Designing a minibinder against a PilZ domain surface

The binder covers a patch of strands and bordering loops on a PilZ domain-containing protein from Desulfoluna. The patch mixes exposed nonpolar side chains with acidic and basic ones. All structures and binding effects here come from computation, and none has been measured.

Target sequence: MEKRKHARFNSTNLLSYACVNAENTVVQQGMGKTLDVSEGGILLETHVPIDPSHRVQLDIGFRDDVVEMTGDVAYTRTGETGRSESGIRFGEHSEKDHEVLLKFIEGFQKV

Starting binder, 77 residues: MPLVIRYYLVMVAKKGRRRREVELTPEDLEDVREAARERNPEAARRVERVVASGRDSEVLFSLPGQPAFILRKEVLQ

Computed backbone of the complex, before any changes:
Amino acid sequence: MEKRKHARFNSTNLLSYACVNAENTVVQQGMGKTLDVSEGGILLETHVPIDPSHRVQLDIGFRDDVVEMTGDVAYTRTGETGRSESGIRFGEHSEKDHEVLLKFIEGFQKV
Amino acid sequence: MPLVIRYYLVMVAKKGRRRREVELTPEDLEDVREAARERNPEAARRVERVVASGRDSEVLFSLPGQPAFILRKEVLQ
């Protein structure tokens, strides 16, 4: 990801997430910070660790378009601040959902 | 009897539909306060009106190209 310098909105990219078990039951919900994002996945920082056995649902938004992206935990680690960092690999999703993701990525990468 | 205060972050589509409401930890709330200060002084004032005063909720981020984020407070007895 290209680092932003003096981005127009200069704000942390917050999003909400839910962790779902094999029975499709939400077992954890929270807020996270987007540290990095690409077409294939997102690096999410959270205060509460994400169990890598769960699928993660993320609310990805741009303007009036808010879509739910689902992914698997590719890895987790403890970041330099002591917070949890989870790499989430996006699963299959529609072209319409993908278009919103691309707009989200563009907004995240603006300088 | 002590009051219990809980904070929630809500992402809302343009037509007012809520997408997801998540309870914030104290650390999450501090992250919201920081994000609002980084955005602009008005966003920061809106967060503080919920946190430090009697306001139950405020729209924090309602800018072109972003969905609305609402900070909501619930007081339990």
């Amino acid at each position: 990801m290209e680092k932003r310098k003096h981005a127009r909105f200069n704000s942390t990219n917050l999003l909400s997430y839910a962790c779902v078990n094999a029975e499709n039951t939400v077992v954890q919900q929270g807020m996270g910070k987007t540290l990095d994002v690409s077409e294939g996945g997102i690096l999410l920082e959270t205060h509460v660790p994400i169990d890598p056995s769960h699928r993660v649902q993320l609310d990805i938004g741009f303007r009036d378009d808010v879509v739910e992206m689902t992914g698997d935990v590719a890895y987790t680690r403890t970041g330099e601040t002591g917070r949890s960092e989870s790499g989430i690999r996006f699963g299959e999703h529609s072209e319409k959902d993908h278009e919103v993701l691309l707009k989200f990525i563009e907004g995240f990468q603006k300088v | 009897m002590p009051l219990v205060i809980r904070y929630y972050l809500v992402m809302v589509a343009k037509k007012g539909r809520r997408r997801r409401e998540v309870e914030l930890t104290p650390e999450d709330l501090e992250d919201v306060r920081e994000a609002a200060r980084e955005r602009n002084p008005e966003a920061a004032r809106r967060v503080e009106r919920v946190v430090a005063s009697g306001r139950d909720s405020e729209v924090l981020f309602s800018l072109p190209g972003q969905p609305a984020f609402i900070l909501r407070k619930e007081v339990l007895q």

Each mutant is built on the best design so far, the incumbent, and compared with it. Mutations are always in the binder.

Under arginine in place of Lys14 and tyrosine in place of Phe69, predicted affinity for the target goes up. In the first strand, Arg14 keeps lysine's contact with target Asp64 and adds a hydrogen bond between their backbones. In the fourth strand, phenylalanine only grazed target Leu14, whereas tyrosine rests on target Ser11 and hydrogen-bonds to its backbone. Either change could be responsible, and both enter the incumbent.

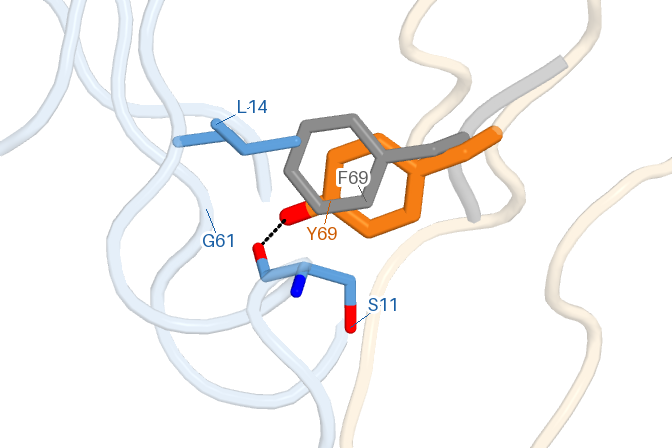
Tyrosine in place of Phe69, with the old side chain gray, the new one orange, and target Ser11, Leu14 and Gly61 blue. Each close-up shows one of several predicted models, with close polar atoms joined by dashes; a bond that most other predictions lack is treated as absent in the text.

If the binder takes tyrosine in place of Leu24 and lysine in place of Gly65, its complex is predicted to form far less readily. These loop residues had touched target Met31 and hydrogen-bonded to the backbone of target Asp64, respectively. The mutant cannot be placed reliably on the target, so crowding by the larger side chains is only a guess. Both are discarded.

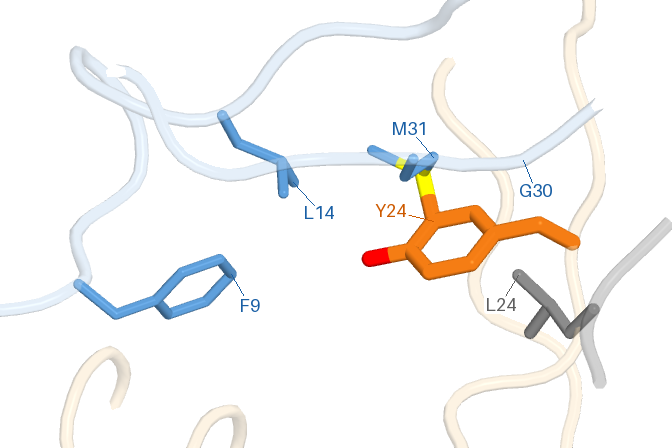
Tyrosine in place of Leu24, with target Phe9, Leu14, Gly30 and Met31.

Next come threonine in place of Val22, phenylalanine in place of Tyr69 and arginine in place of Lys73. Predicted call: reduces binding. Valine spanned target Ser16, Gln29 and Gly30 from its loop, but the similarly sized, more polar threonine keeps only Gly30. Phe69 gives up the hydrogen bond to target Ser11, and position 73 has no lasting contact either way. Thinner loop packing may contribute, and the incumbent stands.

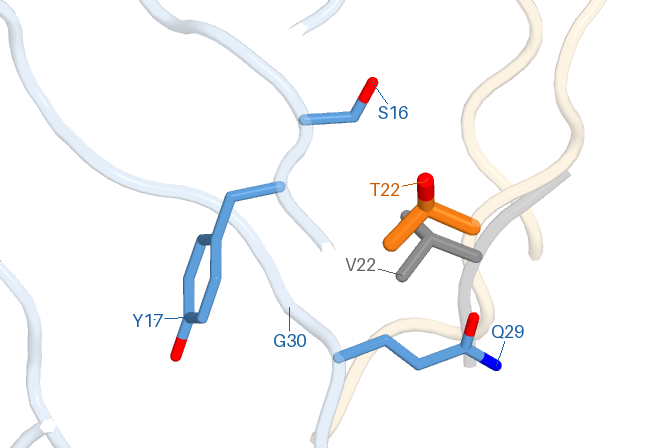
Threonine in place of Val22, with target Ser16, Tyr17, Gln29 and Gly30.

The mutant with phenylalanine in place of Met11, methionine in place of Val22 and glutamate in place of Tyr69 shows diminished binding in the model. Position 11, in the first strand, leaves target Ile60 and Val66 for Leu14, Leu15 and Ser16. Met22 trades target Gln29 for Met31, and Glu69 makes no stable contact. The whole binder shifts, perhaps to accommodate the bulkier residues at 11 and 22. None is kept.

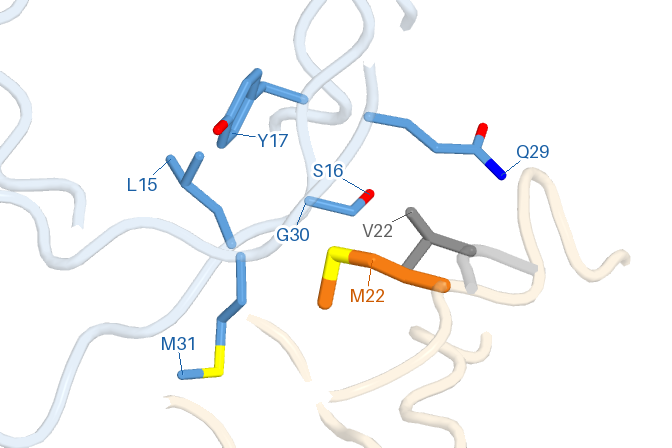
Methionine in place of Val22, with target Ser16, Gln29, Gly30 and Met31.

Against the target, glycine in place of Ala13, glutamate in place of Gly65 and leucine in place of Gln66 make for a better predicted binder. The local contacts do not explain it. Position 13 loses its packing on target Asp65, loop positions 65 and 66 lose hydrogen bonds to the backbone of target Asp64 and Arg63, and all three new residues merely brush the surface. Elsewhere, binder Arg20 gains contact with target Ala18 and a salt bridge to Glu68. All three are carried forward.

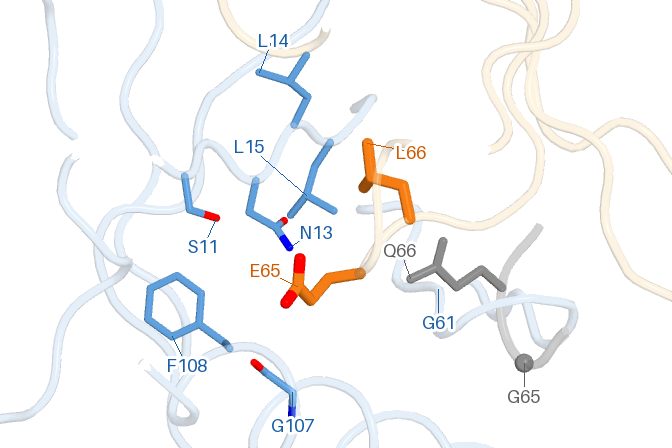
Leucine in place of Gln66 and glutamate in place of Gly65, with the old binder overlaid on the new pose, near target Asn13, Leu14 and Gly61.

Under leucine in place of Met11, tyrosine in place of Arg19 and glutamine in place of Leu60, computed affinity rises. Leu11 retains target Asp59 but releases Val66. In the loop, Tyr19 covers that valine, a reasonable partner for an aromatic ring, although arginine's hydrogen bond and its contact with target Asp59 go. Position 60 stays off the interface. The gain may be indirect, since binder Arg14 now pairs with target Asp65 and binder Glu65 forms a backbone hydrogen bond with target Arg63. This becomes the incumbent.

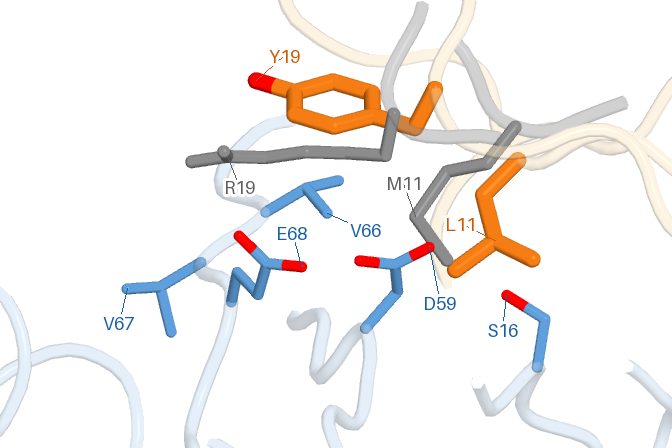
Leucine in place of Met11 and tyrosine in place of Arg19, with target Asp59, Val66 and Glu68.

With isoleucine in place of Leu9 and lysine in place of Arg20, the complex is expected to form much less readily. Ile9, in the first strand, still meets target Met31. Loop residue Arg20 lay against target Ala18 and Gln29, hydrogen-bonded to Gln57 and paired with Asp59; lysine keeps the Gln57 bond but turns its charge to Glu68. Binder Val32, Leu66 and Tyr69 also lose packing, so the disturbance is widespread. Neither mutation is retained.

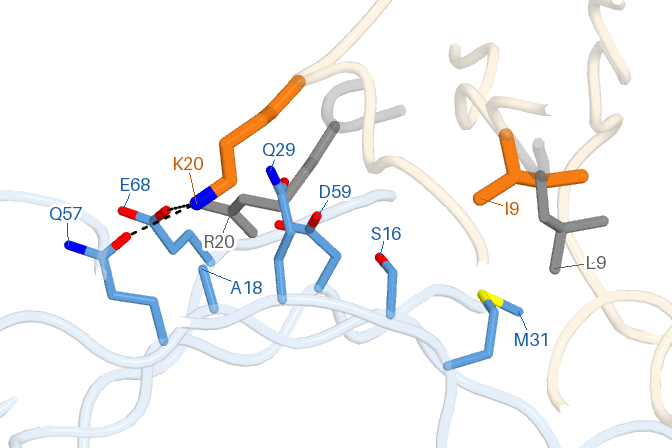
Lysine in place of Arg20 and isoleucine in place of Leu9, with target Gln29, Met31, Gln57, Asp59 and Glu68.

Looked at lysine in place of Arg20, serine in place of Thr25 and alanine in place of Arg49 today. Predicted call: sharply reduces binding. This lysine holds only the salt bridge to target Asp59. Position 25 loses a faint touch on target His47 and Val48, and position 49, in the second helix, never engages. Binder Val32, Leu66 and Tyr69 lose packing again. Lysine is the shared suspect, but it has not been tested alone. The incumbent stays.

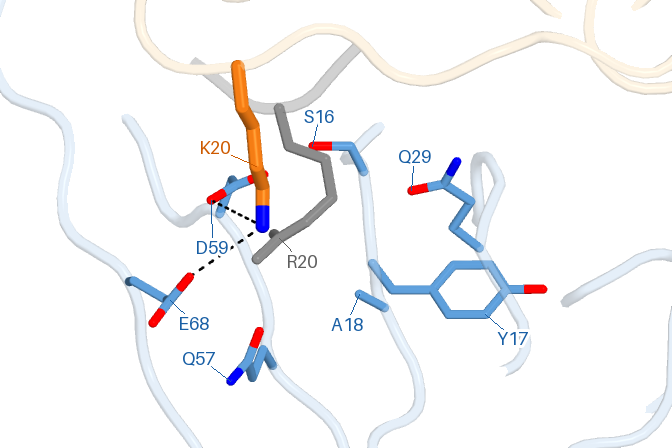
Lysine in place of Arg20, with target Ala18, Gln29, Gln57 and Asp59.

The mutant carrying valine in place of Arg20, tyrosine in place of Asp28 and leucine in place of Glu65 has greatly diminished predicted binding. Short, nonpolar Val20 hardly reaches target Gln29 and makes none of arginine's polar bonds. Leu65 gives up the salt bridge and backbone bond to target Arg63. In the first helix, Tyr28 keeps target Met31 and adds His47 and a hydrogen bond to the Glu45 backbone, apparently too little to offset two lost charge pairs. The set is dropped.

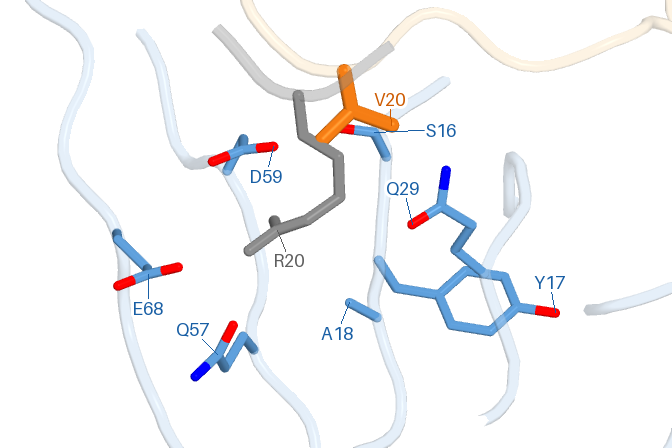
Valine in place of Arg20, with target Gln29, Gln57 and Asp59.

Leucine in place of Glu27, leucine in place of Asp28 and glutamate in place of Asp31 make for a far worse binder in the prediction. Along the first helix, the leucines preserve packing on target His47 and Met31. Asp31 had bridged both target Lys33 and Arg83 while hydrogen-bonding to His47; the longer glutamate loses Lys33. Binder Leu24 and Val32 also come off target Met31, suggesting that the helix seats less well. The incumbent is unchanged.

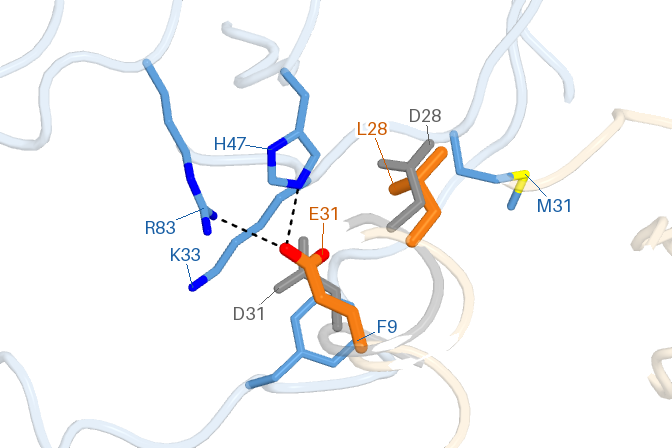
Glutamate in place of Asp31 and leucine in place of Asp28, with target Met31, Lys33, His47 and Arg83.

Under asparagine in place of Leu11, tryptophan in place of Tyr19 and lysine in place of Arg39, modelled affinity goes down. Polar Asn11 only skims target Asp59, where leucine packed. Lys39, in the first helix, loses arginine's hydrogen bond to the backbone of target Thr12. Tryptophan extends from target Val66 onto Val67, but that extra coverage seems not to repay the losses. All three are set aside.

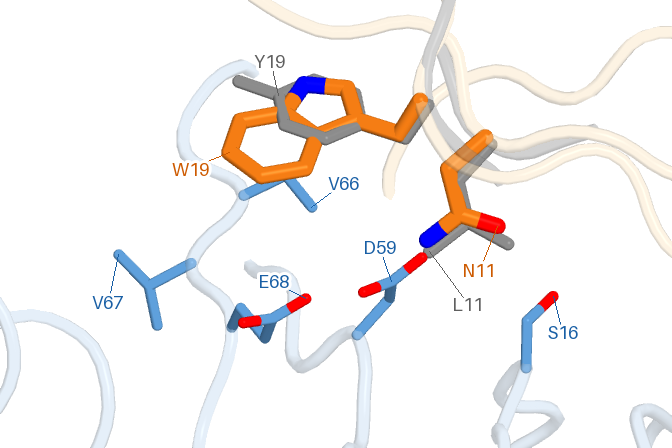
Tryptophan in place of Tyr19 and asparagine in place of Leu11, with target Asp59, Val66 and Val67.

If the first helix takes asparagine in place of Asp31 and valine in place of Ala35, the complex is predicted to form far less readily. Asparagine has aspartate's size without its charge: it still touches target Lys33, but both salt bridges and the His47 hydrogen bond vanish. Val35 loses alanine's contact with target Thr12, and binder Leu24 and Val32 again leave target Met31. The missing charge is a plausible cause, though valine may share the blame. Neither is kept.

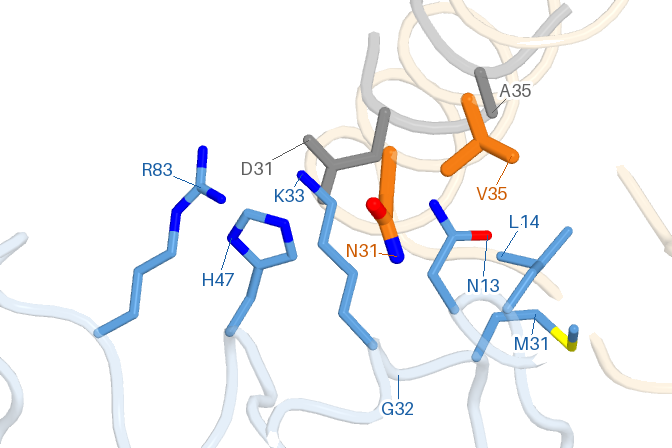
Asparagine in place of Asp31 and valine in place of Ala35, with target Met31, Lys33, His47 and Arg83.

Next are isoleucine in place of Leu24 and threonine in place of Ala35. Predicted call: reduces binding. Ile24 stays on target Met31, and Thr35 adds target Leu14 to alanine's contact with Thr12. However, binder Val32 loses target Met31 and binder Arg39 loses its bond to target Thr12. Threonine, like valine, branches close to the backbone and may fit this helix position poorly. The incumbent holds.

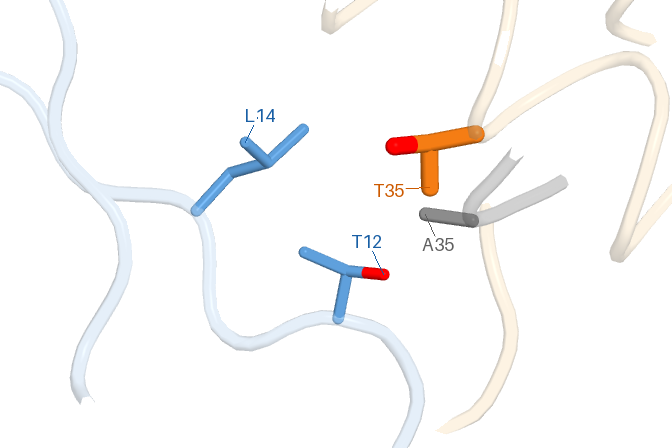
Threonine in place of Ala35, with target Thr12 and Leu14.

The mutant with serine in place of Ala68 and methionine in place of Tyr69 shows enhanced predicted binding. Loop position 68 has no persistent contact before or after, and methionine abandons the packing and hydrogen bond that tyrosine was by now making with target Leu14. The benefit may lie elsewhere: binder Leu11 reaches target Val66, binder Arg17 pairs with target Glu68, and binder Glu23 forms a backbone hydrogen bond with target Gln29. Both mutations join the incumbent.

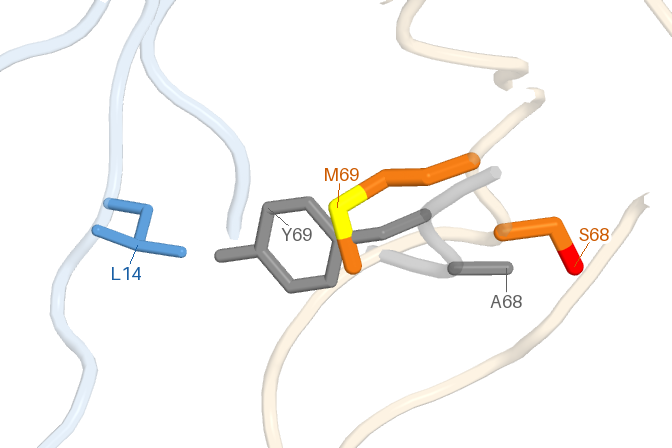
Methionine in place of Tyr69 and serine in place of Ala68, with target Leu14.

Against the target, leucine in place of Glu27 and methionine in place of Asp28 make for a worse computed binder. Leu27 still touches target His47 but loses a backbone hydrogen bond to it. Met28 keeps target Gly30 while losing aspartate's packing and hydrogen bond at Met31, and binder Glu23 detaches from target Gln29. Greasier side chains seem a poor exchange for this polar network, and both are discarded.

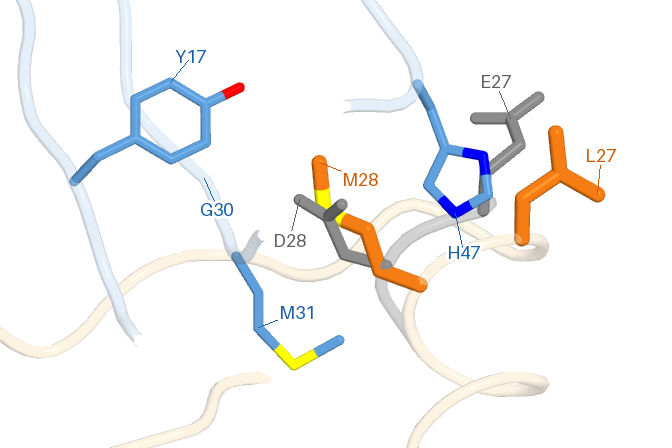
Methionine in place of Asp28 and leucine in place of Glu27, with target Gly30, Met31 and His47.

Under lysine in place of Arg20 and arginine in place of Lys73, predicted affinity holds about steady. Here lysine reproduces arginine's packing on target Ala18 and its hydrogen bonds to Gln57 and Asp59, while position 73 remains uninvolved. Binder Asp31 loses its bridge to target Lys33 and binder Val32 leaves target Met31, without evident net cost. The earlier drops with lysine therefore probably depended on the surrounding sequence or the accompanying mutations. The incumbent remains.

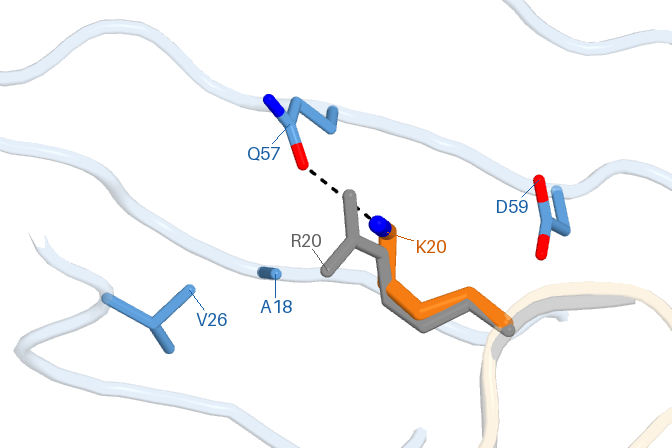
Lysine in place of Arg20, with target Ala18, Val26, Gln57 and Asp59.

The best design overall is the mutant that introduced Ser68 and Met69. It also carries Leu11, Gly13, Arg14, Tyr19, Gln60, Glu65 and Leu66, and is predicted to bind far better than the start, with a confidently modelled interface.

Final binder: MPLVIRYYLVLVGRKGRRYREVELTPEDLEDVREAARERNPEAARRVERVVASGRDSEVQFSLPELPSMILRKEVLQ

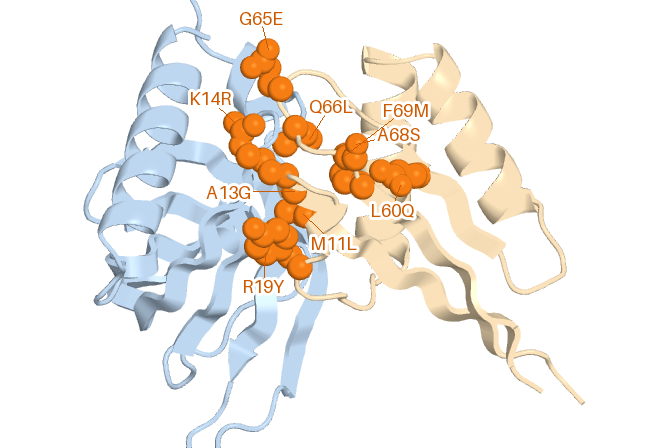
The whole final complex, with the target pale blue, the binder pale orange, and side chains that differ from the start as orange spheres.

Because the mutations came in groups, individual preferences remain inferences. The predictions favor nonpolar cover for the target's strands: binder Leu9, Leu24 and Val32 around target Met31, binder Val22 over target Ser16, Gln29 and Gly30, and binder Leu11, Tyr19 and Pro67 on target Val66.

Around that cover, they favor matched charges and hydrogen bonds. Binder Asp31 meets target Lys33, Arg83 and His47, supported by binder Glu27 and Asp28. Binder Arg14 and Arg17 face target Asp64, Asp65 and Glu68, binder Glu65 faces target Arg63, and binder Arg39 reaches target Thr12. Binder position 20 suits a long basic side chain near target Gln57 and Asp59, with arginine the safer choice, while position 69 needs no direct contact.

The predictions argue against lengthening or neutralizing the binder's Asp31, making positions 27 and 28 hydrophobic, putting a branched residue at 35 or a short nonpolar one at 20, and using polar or aromatic replacements for the aliphatic side chains at 11, 22 and 24.